# An antibody Fv against a Bacillota DUF3310 domain-containing protein

Target sequence: MEKVENIKPNYYNNSQLSPFDVIDDWGLDFYSGSIVKYLKRAGKKPGEEKLKDLAKIRTYVDKLIELEQNKNHR

Starting Fv: VH: EVQLVESGGGVVQPGRSLRLSCAASGFTFSSSWMHWVRQAPGKGLEWVAVIQGNGNHKYYADSVKGRFTISRDNSKSTLYLQMNNLRAEDTAVYYCARLANDEGMYDYASWLDMDYWGQGTLVTVSS VL: QSVLTQPPSVSAAPGQKVTISCSGSSSNIGFEDVSWYQQLPGTAPKLLIYDDKQRPSGIPDRFSGSKSGTSATLGITGLQTGDEADYYCGTVDPSTVTGVFGGGTKLTVL

This is the structural model for those sequences.
């Protein structure tokens, strides 16, 4: 007669992923990686501190757009 | 316990090459960005280079671009700095350092927040 | 010349307060987070402050950081003789994707 074992999900013991874990796994460069980092940071902040991190994200997106536009020029 | 141990420093003539190593233990090396920072005798800190955990992205100070190459072997938990065409102004203690990766910091750490440093290895470039 | 400018030295008596300034530009301190490092004589640097004002675990609250515009400040209260060290500010310059440090400030506790 076989015993039934309980198998519990172990997600309560998982370490929180750092932004750098994601950046490395996705192979992101400095600009794209900074967007991910500040997005995670902004999600943990209220009010003016959140707005500061969101503004950094916008600036890094603008940098990526600028780099892409320069590839299309001359 | 996090440990970083640099080696490979020494006295070399200008124009020669030298390879530094940094042996890492006590943390997940392959997921940590790693830096080289140098300090000339009696002078301040100068950032040299950084390498991504998987090795894909590398960034260098202007003073070493084209002469130095940062690399890593994640299977050996070892960071390297290949220094070619050495000059007298490259004389310094060379530190390896890891990007902050401890749970309490990693949400807020910047690319250059280095929480653990090695003891340093001295490179002297003289004729 | 350092990209970030610090006074070369500061001093004060035990128990007093000092501040150490770090001046940069809109592309570095005015944009990215500032870190501060302590280097005791003969040792490797130690991280004191990150994200402009946060302290790593184990750093006492008599060390503080702040930033306004393109200038950052390290504050040290209740000075002890063991605080004699060189202090460096650092940040990222995202336009060049490089790390930058100040020239360092020697603190003397008299």
């Amino acid at each position: 007669m076989e015993k039934v074992e309980n198998i519990k999900p172990n997600y309560y013991n998982n370490s929180q992923l750092s932004p750098f874990d994601v950046i490395d796994d996705w192979g992101l460069d400095f600009y794209s990686g900074s967007i991910v980092k500040y997005l995670k940071r902004a999600g943990k902040k209220p009010g003016e501190e959140k707005l500061k991190d969101l503004a950094k994200i916008r600036t890094y997106v603008d940098k990526l757009i600028e780099l892409e536009q320069n590839k299309n020029h001359r | 316990e996090v440990q970083l141990v640099e080696s490979g420093g020494g006295v070399v003539q200008p124009g020669r090459s030298l390879r530094l190593s940094c042996a890492a233990s006590g943390f997940t090396f392959s997921s940590s960005w790693m830096h080289w920072v140098r300090q000339a005798p009696g002078k301040g800190l100068e950032w040299v280079a950084v390498i991504q955990g998987n090795g894909n992205h590398k960034y260098y100070a202007d003073s070493v671009k084209g002469r130095f190459t940062i690399s890593r072997d994640n299977s050996k938990s070892t960071l390297y700095l290949q220094m070619n065409n050495l000059r007298a102004e490259d004389t310094a203690v060379y530190y390896c350092a890891r990007l902050a990766n401890d749970e309490g910091m990693y949400d807020y750490a910047s690319w250059l927040d280095m929480d653990y440093w090695g003891q340093g290895t001295l490179v002297t470039v003289s004729s | 010349q350092s990209v970030l400018t610090q006074p070369p030295s500061v001093s004060a008596a035990p128990g007093q307060k000092v501040t150490i300034s770090c001046s940069g530009s809109s592309s570095n301190i005015g944009f990215e987070d500032v870190s501060w490092y302590q280097q005791l004589p003969g040792t490797a640097p130690k991280l004191l402050i990150y994200d402009d004002k946060q302290r790593p675990s184990g750093i006492p609250d008599r060390f503080s950081g702040s930033k306004s515009g393109t200038s950052a400040t390290l504050g040290i209260t209740g000075l002890q003789t063991g605080d004699e060290a060189d202090y460096y500010c650092g940040t990222v310059d995202p336009s060049t994707v490089t790390g930058v440090f100040g020239g360092g400030t020697k603190l003397t506790v008299l």

Binder residues carry the prefix H: or L: for the heavy or light chain, and unprefixed residues belong to the target. Numbering is sequential along each chain. All structures and binding effects here are computed, not measured.

The site is largely helical. CDR-H1 and CDR-H2 cover Ile23, Asp24 and the stretch from Gly27 to Phe30. CDR-H3 runs from Phe20 to a basic patch of Lys37, Lys40, Arg41, Lys44 and Lys45, while the light chain meets Phe30, Tyr31, Tyr38, Arg41, Lys56 and Tyr60. Each design is built on the reference, the best sequence so far, and compared with it.

## CDR-H3 and its neighbouring loops

Change: H:Tyr108Lys + L:Val92Gly. Predicted effect on the binder's hold on the target: looser. In the reference, H:Tyr108 lies against Arg41 and Lys45, and L:Val92 against Phe30. The variant cannot be placed reliably, so its contacts are unknown. Lysine may be repelled by the basic patch and glycine gives up a hydrophobic side chain, but either could be responsible.

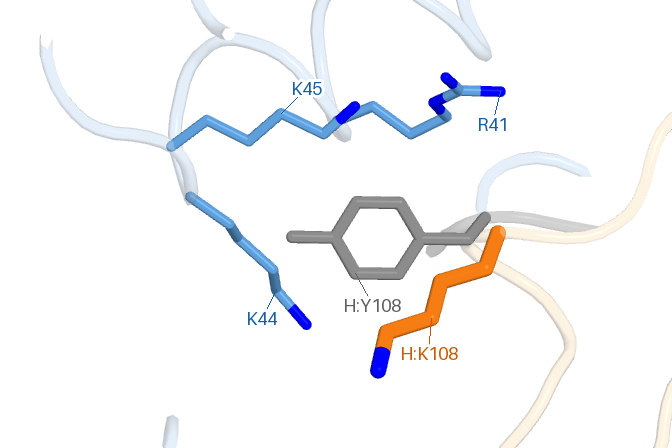
H:Tyr108Lys beside Arg41, Lys44 and Lys45, with the old side chain gray, the new one orange and target residues blue. Here and below, any dashes link polar atoms that lie close in one sampled model; a bond that most other predictions lack is treated as absent in the text.

Given H:Trp33Tyr + L:Ser95Asp, the design is expected to surpass the reference in binding. H:Tyr33 keeps the hydrogen bond to Asp24 and rests on Phe20 instead of Ile23. L:Ser95 only grazes Tyr31, whereas the aspartate forms a salt bridge with Lys63. Nearby, the H:Gly53 backbone gains a bond to Asp24, and H:Gln52 loses its bonds to Asp24 and the Ile23 backbone. The new charge pair is a plausible source of the gain, though neither substitution is tested alone. Both enter the reference.

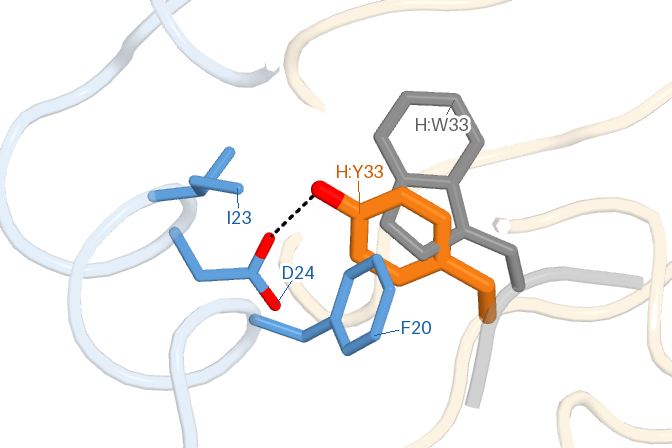
H:Trp33Tyr with Phe20, Ile23 and Asp24.

The H:Ser110Phe variant's predicted affinity is maintained. The serine just brushes Phe20 and Lys37, while the phenylalanine fits against Phe30, Ser34, Lys37 and Tyr38. The binder shifts, restoring the lost H:Gln52 bonds but breaking the one from H:Gly53. The rearrangement may offset what the ring adds, and the serine stays.

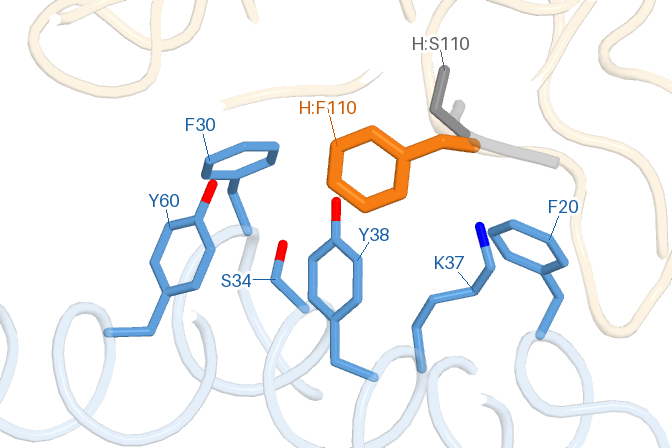
H:Ser110Phe among Phe20, Phe30, Ser34, Lys37, Tyr38 and Tyr60.

Change: H:Glu103Pro + H:Ala109Gly. Modelled effect on binding: neither tighter nor looser. Proline drops the glutamate's faint contact with Lys8. Glycine retains the bond to Lys37, which needs only the backbone. In a shifted pose, H:Trp111 gains contacts with Ile23 and Ser34, while H:Asp107 loses its salt bridges to Lys40 and Lys44 and H:Tyr33 its bond to Asp24. These changes may roughly cancel, and the pair is not kept.

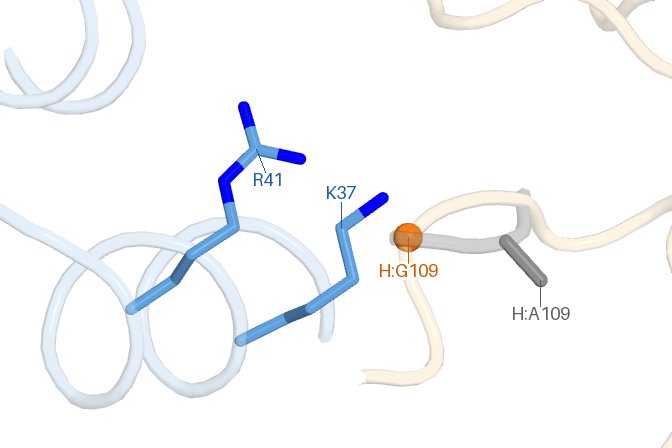
H:Ala109Gly next to Lys37 and Arg41.

## CDR-H2 and the light-chain contacts around Tyr60

Given H:Gln52Tyr, the design is expected to bind more tightly than the reference. The glutamine hydrogen-bonds to the Leu28 backbone, whereas the tyrosine lies against Ile23. H:His57 takes up a bond to the Leu28 backbone, although H:Tyr33 lets go of Asp24. The ring probably helps by covering a hydrophobic side chain while a neighbour satisfies the backbone. This single substitution is carried forward.

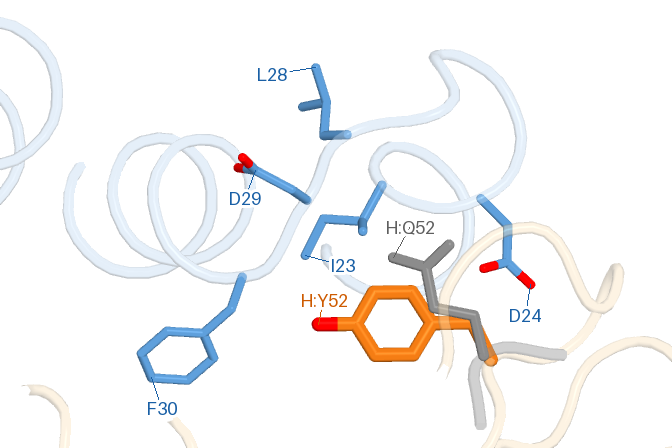
H:Gln52Tyr with Ile23, Asp24, Leu28, Asp29 and Phe30.

For H:Asp115Glu + L:Ser57Asn + L:Pro94Arg, computed affinity is about unchanged. The first two positions have no lasting contact with the target before or after. L:Arg94 still leans on Tyr60 but lacks the proline's backbone bond to Tyr31. The pose moves, and the H:Ala109 bond to Lys37 and the L:Asp33 salt bridge to Lys56 both go, while H:Ala109 meets Phe20. The contacts do not explain why so little is lost overall. The reference stands.

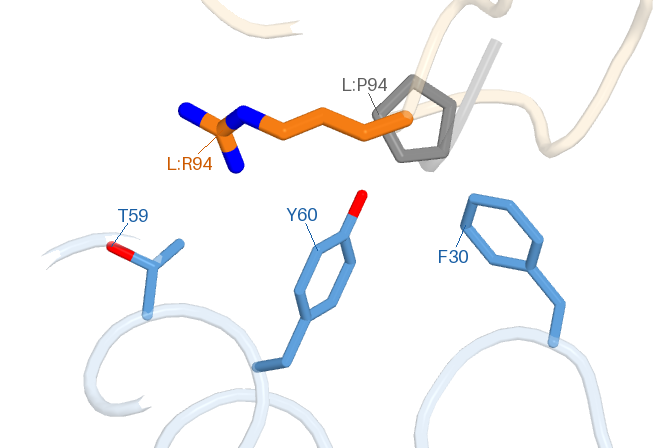
L:Pro94Arg near Phe30, Thr59 and Tyr60.

Change: H:Tyr59Glu + L:Phe31Tyr. Predicted effect on the binder's hold: much looser. H:Tyr59 both rests on Phe30 and hydrogen-bonds to its backbone, and glutamate does neither. L:Phe31 lies across Lys56, Thr59 and Tyr60, with a backbone bond to Lys56; tyrosine instead touches Thr59 and Lys63. Aromatic contacts are disturbed on both chains, so this design cannot apportion the loss.

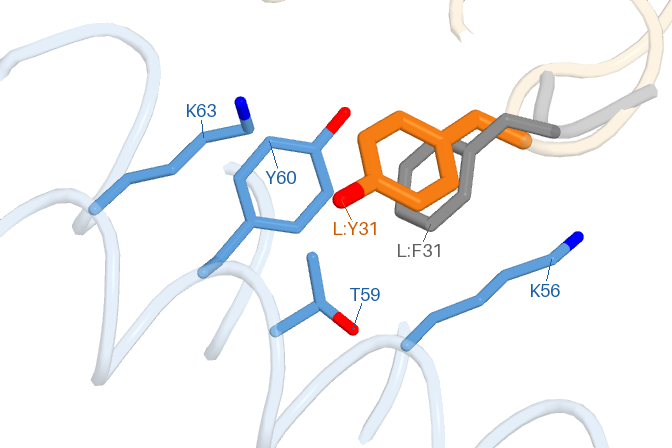
L:Phe31Tyr beside Lys56, Thr59, Tyr60 and Lys63.

Given H:Asp102Asn + L:Phe31Asp, the design is expected to fall short of the reference. Neither residue at H:102 engages the target consistently. L:Asp31 only skims Tyr38, Lys56 and Thr59, and as the binder shifts, L:Glu32 stops resting against Tyr38. Losing the ring is the likelier cause. Despite the nearby lysine, this surface seems to favor a nonpolar partner over a small acid.

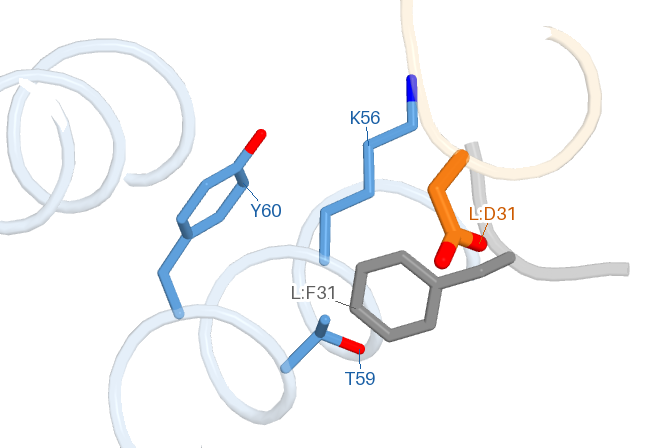
L:Phe31Asp with Lys56, Thr59 and Tyr60.

## The stretch from Asn14 to Asp24

With H:Tyr33Trp + H:Leu99Ser + H:Tyr106His, predicted affinity increases. The restored tryptophan contacts Ile23 and Asp24 as well as Phe20, and hydrogen-bonds to Asp24. H:Ser99 touches Phe20, as the leucine does. Where H:Tyr106 rests only on Ser18, histidine nestles against Asn14, Ser15, Ser18 and Pro19 and bonds to the Ser15 backbone. H:Asn101 also reaches Ser18 and Phe20, though H:Asn54 loses a backbone bond to Asp24.

Smaller side chains may let CDR-H3 settle closer to this polar loop, but the credit cannot be divided. All three substitutions join the reference.

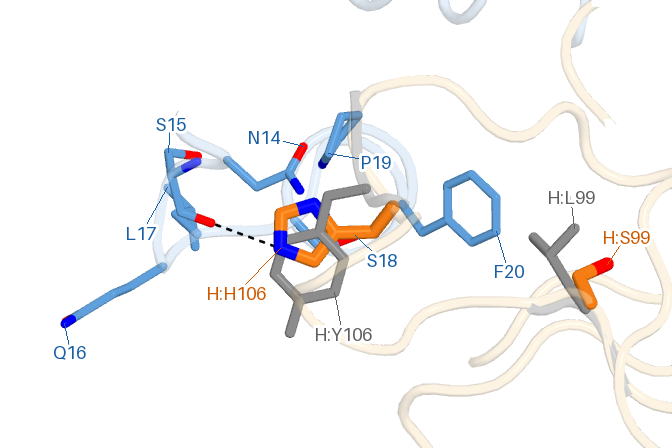
H:Tyr106His and H:Leu99Ser along Asn14 to Phe20, with the old binder laid onto the new pose.

Change: H:Gly53Asp + L:Glu32Asp. Modelled effect on binding: looser. The glycine backbone bonds to Asp24, whereas aspartate puts a negative charge beside it. The pose shifts, and H:Trp33 and H:Asn54 lose their hydrogen bonds to that residue. L:Glu32 bonds to Tyr38 and Tyr60, but the shorter aspartate keeps only the Tyr38 bond. Repulsion and lost reach could both contribute.

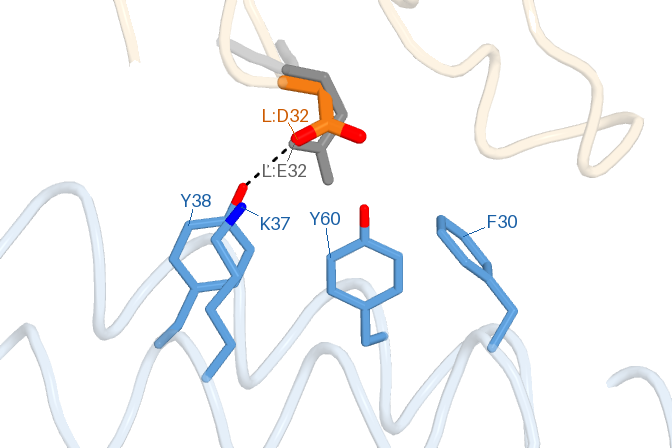
L:Glu32Asp with Phe30, Lys37, Tyr38 and Tyr60.

Given H:Gly104Asp, the design is expected to equal the reference in binding. The backbone hydrogen bond at this position moves from Asn14 to Lys8, and L:Asp33 gains a salt bridge to Lys37. Trading one backbone bond for another appears to bring little, and the glycine is retained.

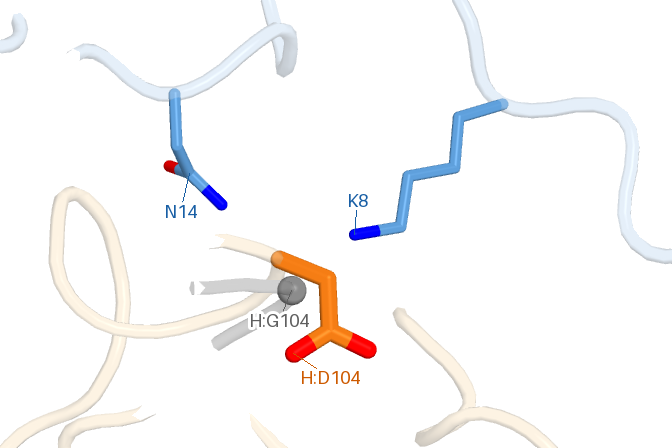
H:Gly104Asp near Lys8 and Asn14.

## Phe30 and the light-chain flank

The H:Tyr59Phe variant's predicted affinity decreases. Without the hydroxyl there is no bond to the Phe30 backbone, and the ring makes only marginal contact. H:His57 also loses its bond to the Gly27 backbone, and L:Phe31 its bond to Lys56. New salt bridges from L:Asp51 to Lys45 and L:Lys53 to Glu49 do not compensate. Since only the hydroxyl is removed, it probably anchors the ring and helps position the surrounding loop.

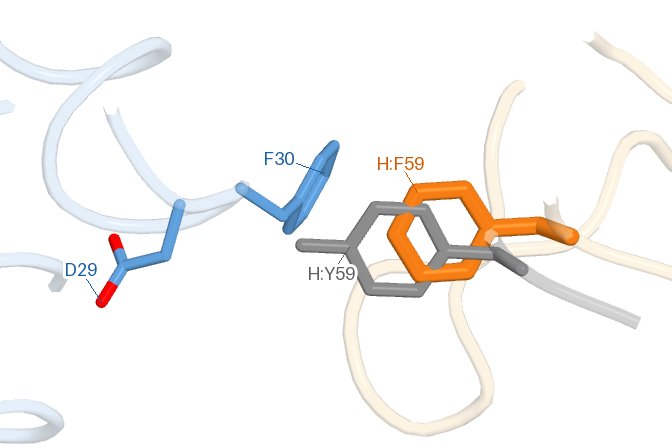
H:Tyr59Phe beside Asp29 and Phe30.

Change: H:Tyr52Leu + H:Tyr59Asp + H:His106Asn. Predicted effect on the binder's hold: far looser. Leucine still covers Ile23 and adds Gly27, but H:Asp59 scarcely reaches Phe30, and H:Asn106 gives up the histidine's contacts along the Asn14 loop. In the altered pose, H:His57 loses its bonds to the Gly27 and Leu28 backbones, and H:Asn101 its bond to Ser18. The result fits the other replacements of H:Tyr59, though the other substitutions may add to the loss.

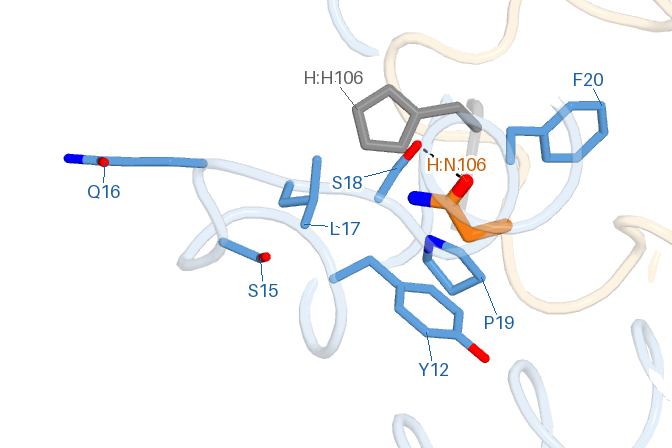
H:His106Asn with Tyr12 and the residues from Ser15 to Phe20.

Given L:Arg55Ala, the design is expected to bind about as well as the reference. Neither side chain makes a persistent contact with the target, so this CDR-L2 position seems to contribute little to binding. The substitution is not adopted.

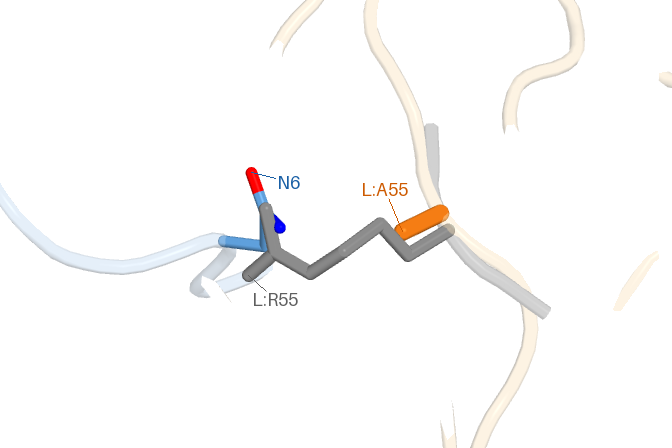
L:Arg55Ala with the target's Asn6.

For H:Gly53Asp + L:Asp33Glu, computed affinity falls. L:Glu33 keeps the salt bridge to Arg41, exchanges Lys56 for Lys37, and both touches and hydrogen-bonds to Tyr38. H:Asp53 again sits close to the like-charged Asp24, and as the binder moves, H:Trp33 and H:Asn54 lose contacts there. This recurring disruption points toward H:Asp53, although it is never tested alone.

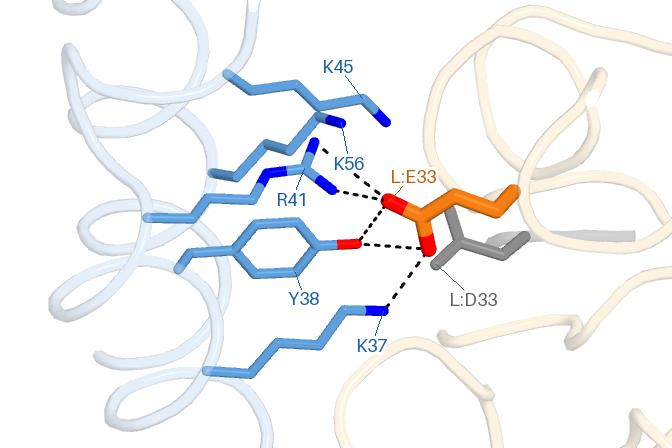
L:Asp33Glu among Lys37, Tyr38, Arg41, Lys45 and Lys56.

## The resulting Fv

The best design carries H:Gln52Tyr + H:Leu99Ser + H:Tyr106His + L:Ser95Asp, with H:Trp33 as at the start. It is predicted to bind far better than the starting Fv, and its interface is modelled with confidence.

Final Fv: VH: EVQLVESGGGVVQPGRSLRLSCAASGFTFSSSWMHWVRQAPGKGLEWVAVIYGNGNHKYYADSVKGRFTISRDNSKSTLYLQMNNLRAEDTAVYYCARSANDEGMHDYASWLDMDYWGQGTLVTVSS VL: QSVLTQPPSVSAAPGQKVTISCSGSSSNIGFEDVSWYQQLPGTAPKLLIYDDKQRPSGIPDRFSGSKSGTSATLGITGLQTGDEADYYCGTVDPDTVTGVFGGGTKLTVL

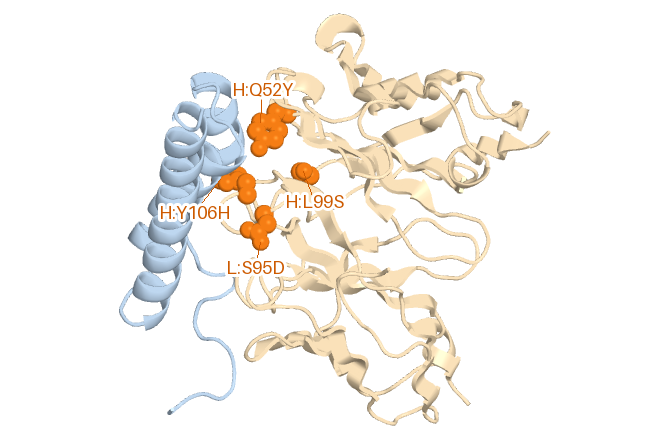
The whole final complex, with the target pale blue, the binder pale orange and side chains that differ from the start as orange spheres.

## What the target wants

The predictions favor aromatic cover for the target's hydrophobic surfaces. The best-supported choices, each tested by a single substitution, are tyrosine at H:52 over Ile23 and tyrosine at H:59, whose hydroxyl reaches the Phe30 backbone. Evidence from combined substitutions supports tryptophan at H:33 across Phe20, Ile23 and Asp24, phenylalanine at L:31 against Tyr60, and histidine at H:106 along the Asn14 loop, alongside a small residue at H:99.

The basic surface is matched in the models by acids: H:Asp107 at Lys40 and Lys44, L:Asp33 at Arg41 and Lys56, L:Asp51 at Arg41, and L:Asp95 at Lys63. L:Glu32 has the length to reach both Tyr38 and Tyr60. Asp24 is best served by neutral hydrogen-bond donors, including the backbone of glycine at H:53.

The predictions argue against replacing H:Tyr59, even with phenylalanine. More tentatively, they disfavor an acid at H:53, an acid or tyrosine at L:31, and lysine at H:108 combined with glycine at L:92. Extra contacts alone, as with phenylalanine at H:110, do not ensure tighter predicted binding.